Side-chain substitutions in a minibinder against a GntR family regulator

The site on this GntR family transcriptional regulator from Bacilli posed a problem of mixed chemistry. Its largely helical surface placed leucines, an isoleucine and an exposed tryptophan among many acidic and basic side chains. A binder had to cover the nonpolar patches without leaving the charges beside them poorly paired.

Target sequence: MTKKLYLKDQAYEQIKHMIIHGEIDGPVISEQELVDKLGISRTPVREALMRLQNIDNFVTISPKRGIYIREITVKEANDLMDVRLATEMFSFERIGELITDEQIELLDSLIAKQKEMADKDDVHGFLEYDLAYHQAILEIYGNDYFVWILSNITDRLLHLGMRVFTREKERMKQSIEAHISINDAIKAGDFEQAKQNLENHIKTGKKTYLG

Starting binder, a 64-residue minibinder: SKRERYRKFLIRKINYNKRMYKMLKVKISKIKDKNSPLYQILMYGARFARRLIRIYKSLIDDLD

Predicted starting complex, target first:
Amino acid sequence: MTKKLYLKDQAYEQIKHMIIHGEIDGPVISEQELVDKLGISRTPVREALMRLQNIDNFVTISPKRGIYIREITVKEANDLMDVRLATEMFSFERIGELITDEQIELLDSLIAKQKEMADKDDVHGFLEYDLAYHQAILEIYGNDYFVWILSNITDRLLHLGMRVFTREKERMKQSIEAHISINDAIKAGDFEQAKQNLENHIKTGKKTYLG
Amino acid sequence: SKRERYRKFLIRKINYNKRMYKMLKVKISKIKDKNSPLYQILMYGARFARRLIRIYKSLIDDLD
Repeated sequence: MTKKLYLKDQAYEQIKHMIIHGEIDGPVISEQELVDKLGISRTPVREALMRLQNIDNFVTISPKRGIYIREITVKEANDLMDVRLATEMFSFERIGELITDEQIELLDSLIAKQKEMADKDDVHGFLEYDLAYHQAILEIYGNDYFVWILSNITDRLLHLGMRVFTREKERMKQSIEAHISINDAIKAGDFEQAKQNLENHIKTGKKTYLG
Repeated sequence: SKRERYRKFLIRKINYNKRMYKMLKVKISKIKDKNSPLYQILMYGARFARRLIRIYKSLIDDLD
């Protein structure tokens, strides 16, 4: 009944993982190469590729030339960071009225996990907890549509971050320091400084991709 | 205690995301056009809820 349905989801997740982690050589790969690499037959692989093109926009399927792996452009990177800037800065406006002790502890715990992943040179793990940190900021304010917007761009943000932080791993430490400065300002009750620290952190991310 | 309140807070976050995931899977199952913007939004929401469940469970593990 169901093994075929699991295989197409499995193929989708594995191919997306390879794209995000830069595990596909060159900008083009054949369908057969993916079949061979995954050990999954052609039909579920083809269905997974259709999803990656149509839902995620990670590939372009060319019948004559193969599967093109889309690069994140400078414009896309800026647009993604603008979404983060707009939603997170708005969420931070009333941070001092809304944030709870449990939410502060969550932010601290996420920073500790980022440190753990960075110490292990685990860029993907670092980014998972980075995205969770910024998600936690949106949830303090509680606008469910901001959460939905972030969820829609999460894999693109992860893909972008993998490119940035794998290339310049010292930037993981810089990001952690930025999160610490935000949290320290929150704990000190200096919410204007916390807001400024968040804005600077996100804008630094934009600069990295342009450089 | 502070630690126990935080554990309960994380459990509430997990339970919320489990409910969200379940609701989204039901809505997704009713979508015919898997290339539609609605299908895309719901799929990303479901995946995101599962991601948060995993994250919060790892934080609970750290408390033990």

All structures and outcomes described here came from computation, and none was measured in an experiment. Each round applied substitutions to the baseline, meaning the best binder up to that point, and was judged against it.

Round 1. L10F enlarged a leucine in the binder's first helix that only grazed target Leu106. The predicted verdict was strongly destabilizing for binding, and the baseline stood. Phe10 packed on Leu106, but binder Tyr6 lost its contact with that leucine and its hydrogen bond to target Ser109. The rigid ring may have crowded its neighbour, although the contacts did not fully explain so large a drop.

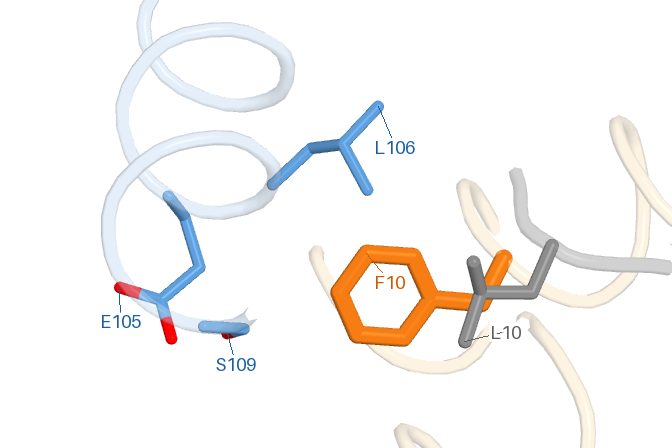
L10F near target Glu105, Leu106 and Ser109, with the old side chain in gray, the new one in orange and target residues in blue. In every panel, a dashed line is a polar contact in that particular model; only those that persist from model to model count as bonds in the text.

Round 2. Q40N+R54N shortened two side chains in the second helix: Gln40, which rested on target Ile55, and Arg54, which formed a salt bridge with target Glu128. Relative to the baseline, predicted binding was essentially unchanged, and neither substitution was kept. Asn40 still reached Ile55, Asn54 made no lasting contact, and binder Ser58 gained a hydrogen bond to target Lys113. The Arg54 bridge seemed dispensable, perhaps because binder Arg51 also paired with Glu128.

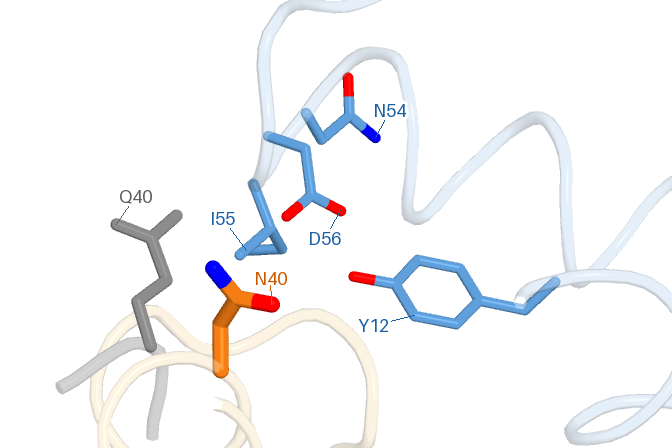
Q40N beside target Tyr12, Asn54, Ile55 and Asp56.

Round 3. L42Y placed an aromatic ring in the second helix, where leucine had brushed target Trp148. In the model, this binder held the target much as before, so the baseline remained. Tyr42 did pack on the tryptophan, but extra cover for a ring already touched by binder Leu24 and Ile41 apparently added little.

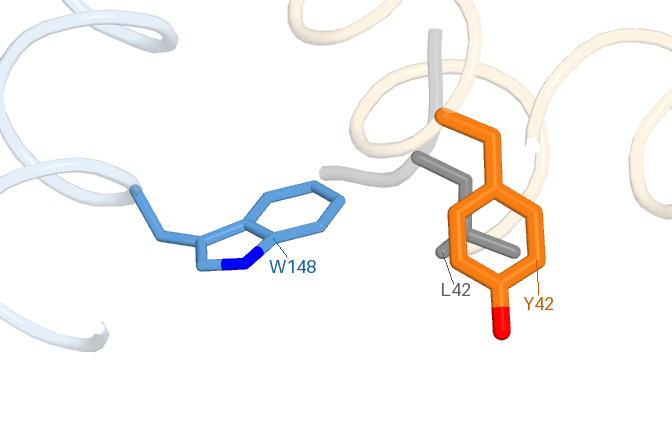
L42Y next to target Trp148.

Round 4. K13H+R51Q replaced two basic residues. Lys13, in the first helix, paired with target Glu139, while Arg51, in the second, lay against target Glu128 and formed salt bridges with it and Asp155. Introducing the pair decreased predicted affinity, and it was dropped. His13 had no stable partner and Gln51 only skimmed target Glu128 and Thr154. The lost charge pairing probably outweighed a new hydrogen bond from binder Ser58 to target Lys113, though neither substitution could be blamed individually.

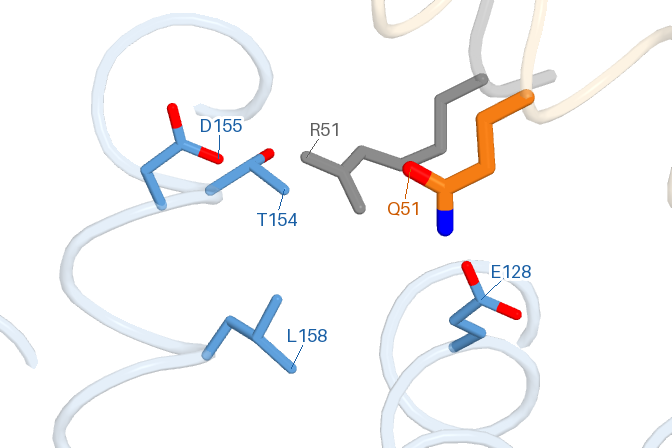
R51Q among target Glu128, Thr154, Asp155 and Leu158.

Round 5. L24M+L59M exchanged two leucines for methionine. Leu24, in the first helix, lay on target Trp148, and Leu59, late in the second, sat against target Ser109, Leu110 and Lys113. The computed effect was severely destabilizing for binding, and both leucines stayed. The binder could no longer be placed reliably on the target, leaving no contacts to interpret. Methionine is unbranched and more flexible, so at least one site may have depended on leucine's shape.

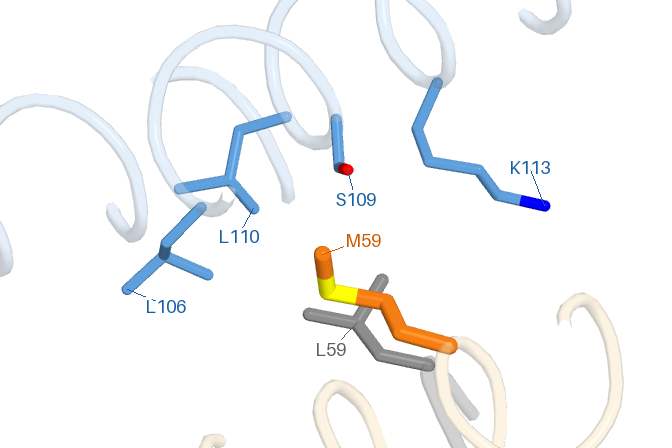
L59M with target Leu106, Ser109, Leu110 and Lys113.

Round 6. L42I+S58T introduced beta-branched residues into the second helix, where Leu42 grazed target Trp148 and Ser58 hydrogen-bonded to target Tyr129. Compared with the baseline, modelled binding hardly moved, and the pair was set aside. Ile42 remained marginal, while Thr58 lost the hydrogen bond and only brushed target Lys113 and Tyr129. Neither position appeared to bear much load.

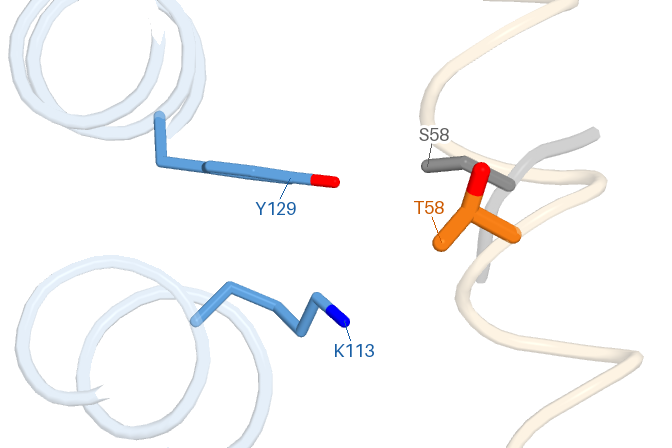
S58T near target Lys113 and Tyr129.

Round 7. L24M+R51E revisited the leucine on target Trp148 and reversed the charge of the arginine bridging target Glu128 and Asp155. This binder was predicted to bind less avidly and was not adopted. Met24 still packed on Trp148, but Glu51 sat near the like charge of Glu128, making repulsion a likely cause. Binder Phe48 also left target Leu150, and binder Ser58 switched its hydrogen bond from target Tyr129 to Lys113. Since a pose survived with Met24, suspicion for round 5 shifted toward L59M.

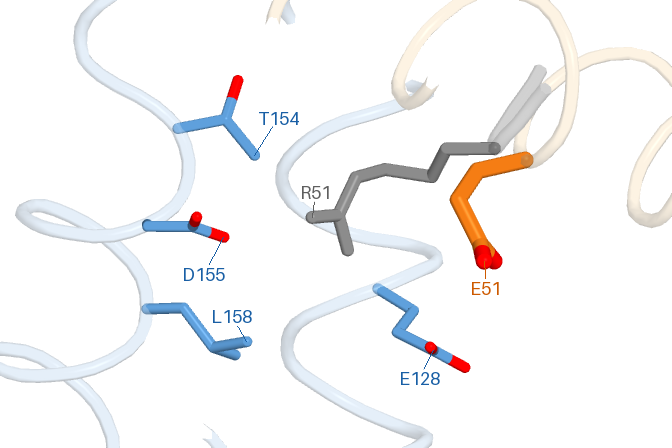
R51E facing target Glu128, Thr154, Asp155 and Leu158.

Round 8. I55A+L59N altered neighbouring turns of the second helix, where binder Ile55 packed on target Tyr129 and Ala132, and Leu59 on target Ser109, Leu110 and Lys113. These substitutions sharply reduced predicted affinity and were discarded. No trustworthy bound arrangement emerged. Shrinking one side chain and making the other polar plausibly dismantled a hydrophobic anchor, although their separate contributions were unknown.

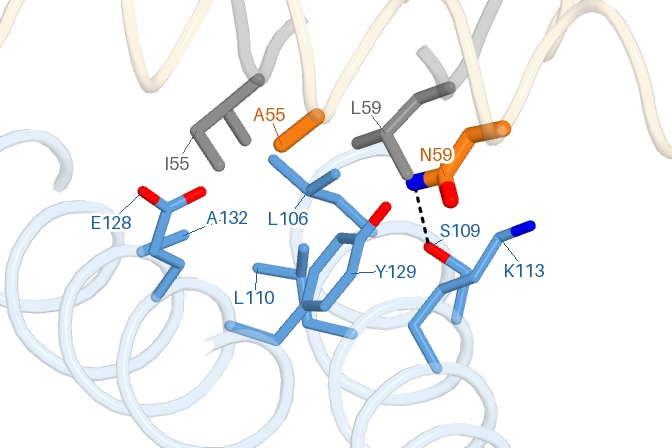
I55A+L59N opposite target Ser109, Leu110, Lys113, Tyr129 and Ala132.

Round 9. Y44R+L52M changed two residues in the second helix. Tyr44 hydrogen-bonded to target Asp56 and leaned on target Asn152, while Leu52 packed on target Gln135. The predicted verdict was stabilizing for binding, and both substitutions entered the baseline. Arg44 formed a salt bridge with Asp56, packed on Asn152 and hydrogen-bonded to its side chain and backbone. Met52 only lightly touched target Ala132 and Gln135, and binder Phe48 lost contact with target Leu150. The guanidinium group, offering both charge and hydrogen-bond donors, was the likelier source of the gain, but it was not tested alone.

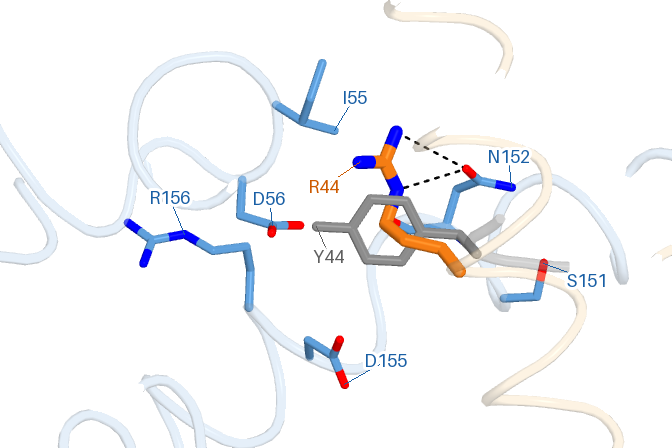
Y44R beside target Asp56, Ser151, Asn152 and Asp155.

Round 10. M20K put a charge in the first helix, at a methionine with no consistent target contact. Relative to the baseline, computed binding improved, and Lys20 was carried forward. It merely grazed target Val147 and Trp148, while binder Lys34 lost its packing on target Leu5. These contacts did not explain the gain.

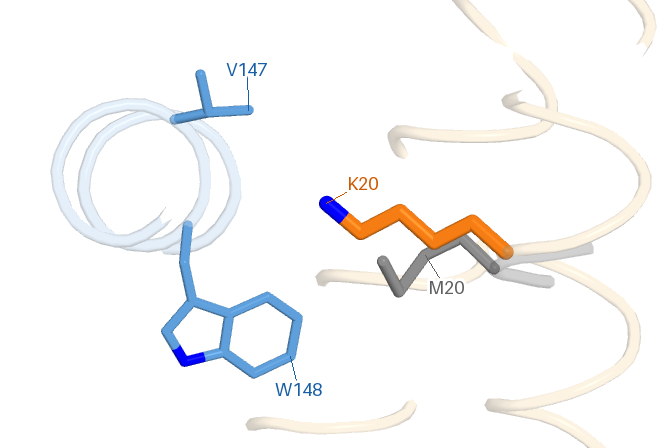
M20K near target Val147 and Trp148.

Round 11. G45R added a long side chain to the second helix, where glycine had scarcely touched target Trp148 and Ser151. This binder was expected to bind about as avidly as before, so Gly45 stayed. Arg45 packed on Trp148 and binder Arg47 on target Glu13, but binder Arg51 lost its bridge to target Asp155. Gains and losses may have cancelled.

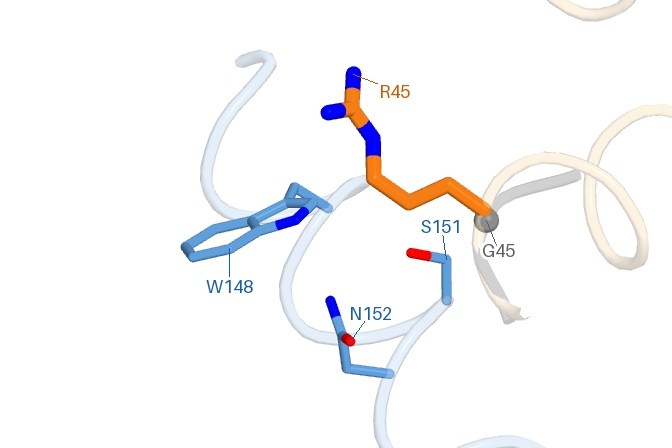
G45R with target Trp148, Ser151 and Asn152.

Round 12. L10K+R47Y replaced the leucine at the edge of target Leu106 and a second-helix arginine lying near the like charge of target Lys16. The pair left predicted affinity roughly unchanged and was not retained. Lys10 bridged to target Glu105 and packed on Leu106, and Tyr47 settled against target Arg51 and Ile55. Possibly offsetting this, binder Met52 lost its packing on target Gln135, and binder Tyr6 lost its contacts with target Leu106 and Ser109. The same Tyr6 loss had occurred in round 1, so it did not by itself dictate the outcome.

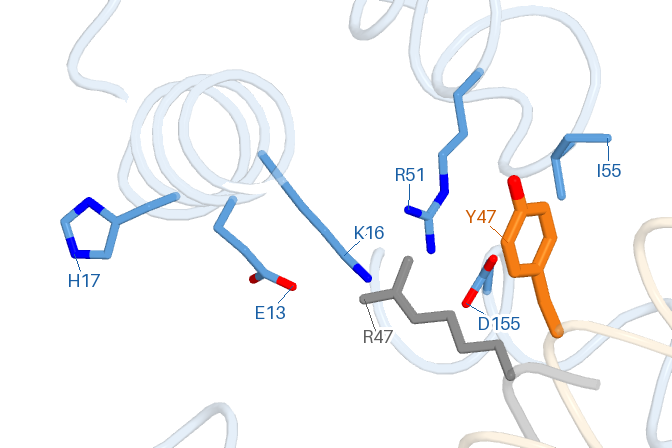
R47Y among target Glu13, Lys16, Arg51 and Ile55.

Round 13. F48L removed an aromatic ring from the middle of the second helix, where it lay across target Gln135, Ser151 and Thr154. The modelled effect was destabilizing for binding, and Phe48 remained. Leu48 kept Gln135 and Ser151 but no longer packed on Thr154, and binder Arg51 lost its bridge to target Asp155. Because that bridge had also gone in round 11 without a net cost, poorer filling of the surface was the likelier reason.

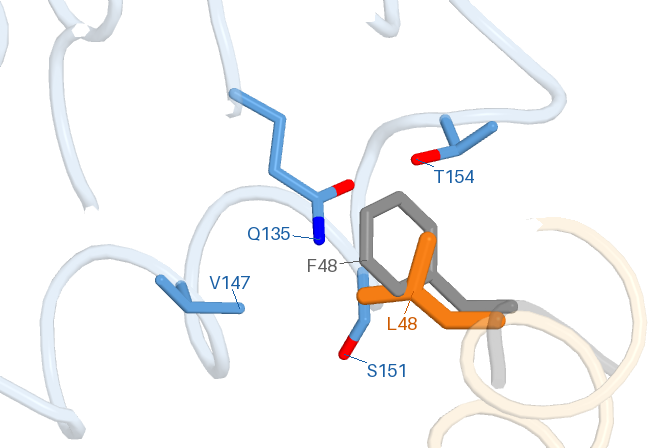
F48L against target Gln135, Val147, Ser151 and Thr154.

Round 14. P37E+Q40V changed the start of the second helix, where Pro37 had no regular target partner and Gln40 rested on target Ile55. Against the baseline, predicted binding improved, and both were kept. Glu37 just reached Ile55, while Val40 packed on it and on target Arg51. Binder Tyr39 gained packing on target Asp9 and Arg51, and binder Lys34 gained a backbone hydrogen bond with that arginine. The whole segment seemed to seat more closely, whether through valine's nonpolar surface, the loss of proline, or both.

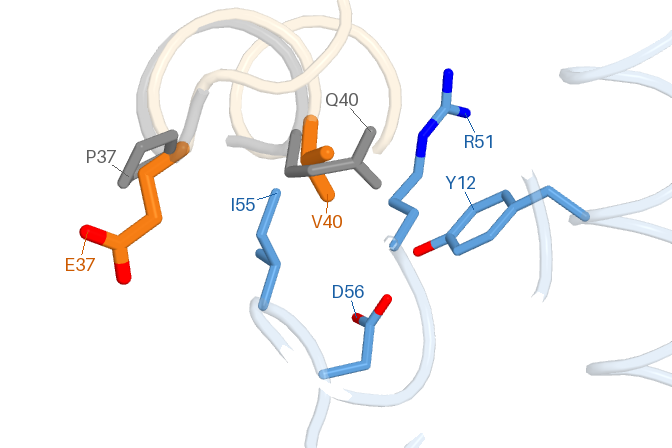
P37E+Q40V near target Tyr12, Arg51, Ile55 and Asp56.

Round 15. N35D+G45R altered a loop asparagine that brushed target Lys8 and Ile55, along with the glycine near target Trp148 and Ser151. The model suggested that this binder would hold the target much as before, and the baseline stood. Asp35 formed a salt bridge with Lys8, and Arg45 again packed on Trp148. An ion pair on a loop may have done little more than repay the cost of shedding water.

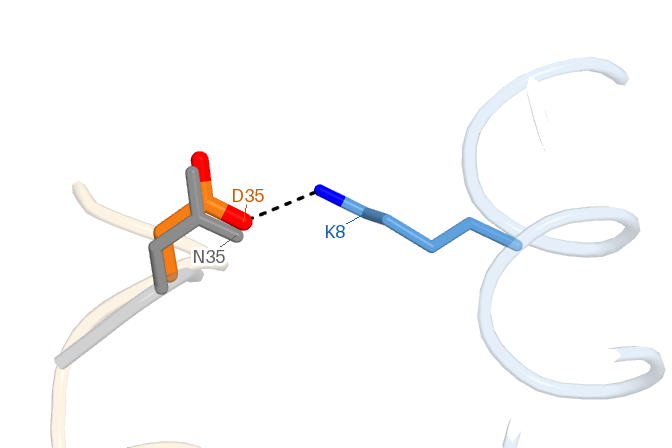
N35D next to target Lys8.

Round 16. K20Y+R44K replaced Lys20, which grazed target Val147, and Arg44, which bridged to target Asp56 and packed on target Asn152. Introducing them lowered predicted affinity, so neither was kept. Tyr20 made only slight contact with target Trp148. Lys44 preserved the salt bridge but lost Asn152, and binder Tyr56 lost a hydrogen bond to target Glu139. Charge alone may not have sufficed at position 44, although giving up Lys20 could also explain the decline.

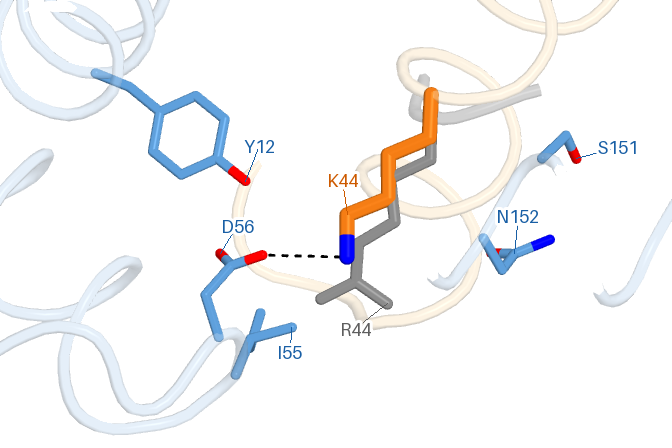
R44K with target Ile55, Asp56, Ser151 and Asn152.

The best design overall was the baseline from round 14, carrying M20K+P37E+Q40V+Y44R+L52M. It had a confidently modelled interface and was predicted to bind far better than the starting binder.

Final binder: SKRERYRKFLIRKINYNKRKYKMLKVKISKIKDKNSELYVILMRGARFARRMIRIYKSLIDDLD

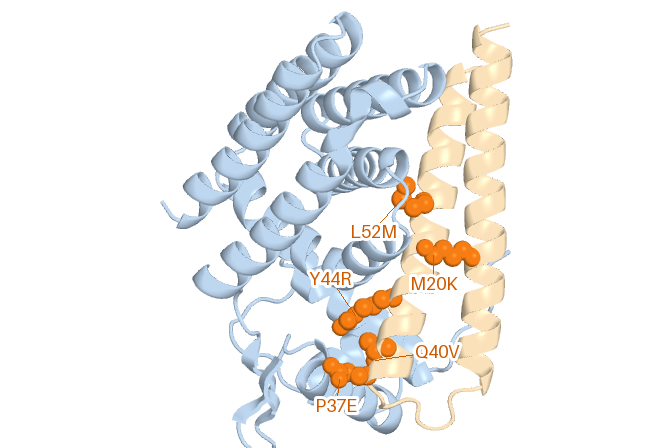
The final complex, with the target in pale blue, the binder in pale orange and side chains that differ from the start as orange spheres.

For this target, the predictions favored an interface carried mainly by the binder's second helix. Its nonpolar positions suited a broad aromatic ring at 48, over target Gln135, Ser151 and Thr154, and branched aliphatic side chains at 55 and 59, against target Tyr129, Ala132 and Leu110. Arginine was preferred at 44, facing target Asp56 and Asn152, and at 51, between target Glu128 and Asp155. Valine at 40 with glutamate at 37 suited the patch around target Ile55. Except for Phe48, these preferences rested on paired substitutions. In the first helix, Lys20 was favored for unclear reasons, while Tyr6, Phe9 and Leu24 covered target Leu106 and Trp148, and Lys13 paired with target Glu139.

The predictions argued against phenylalanine at binder position 10, leucine at 48, and combinations that disturbed Leu59 or removed the positive charge at 51. Extra packing on target Trp148 from position 42 or 45, or a loop salt bridge to target Lys8, brought no clear computed benefit.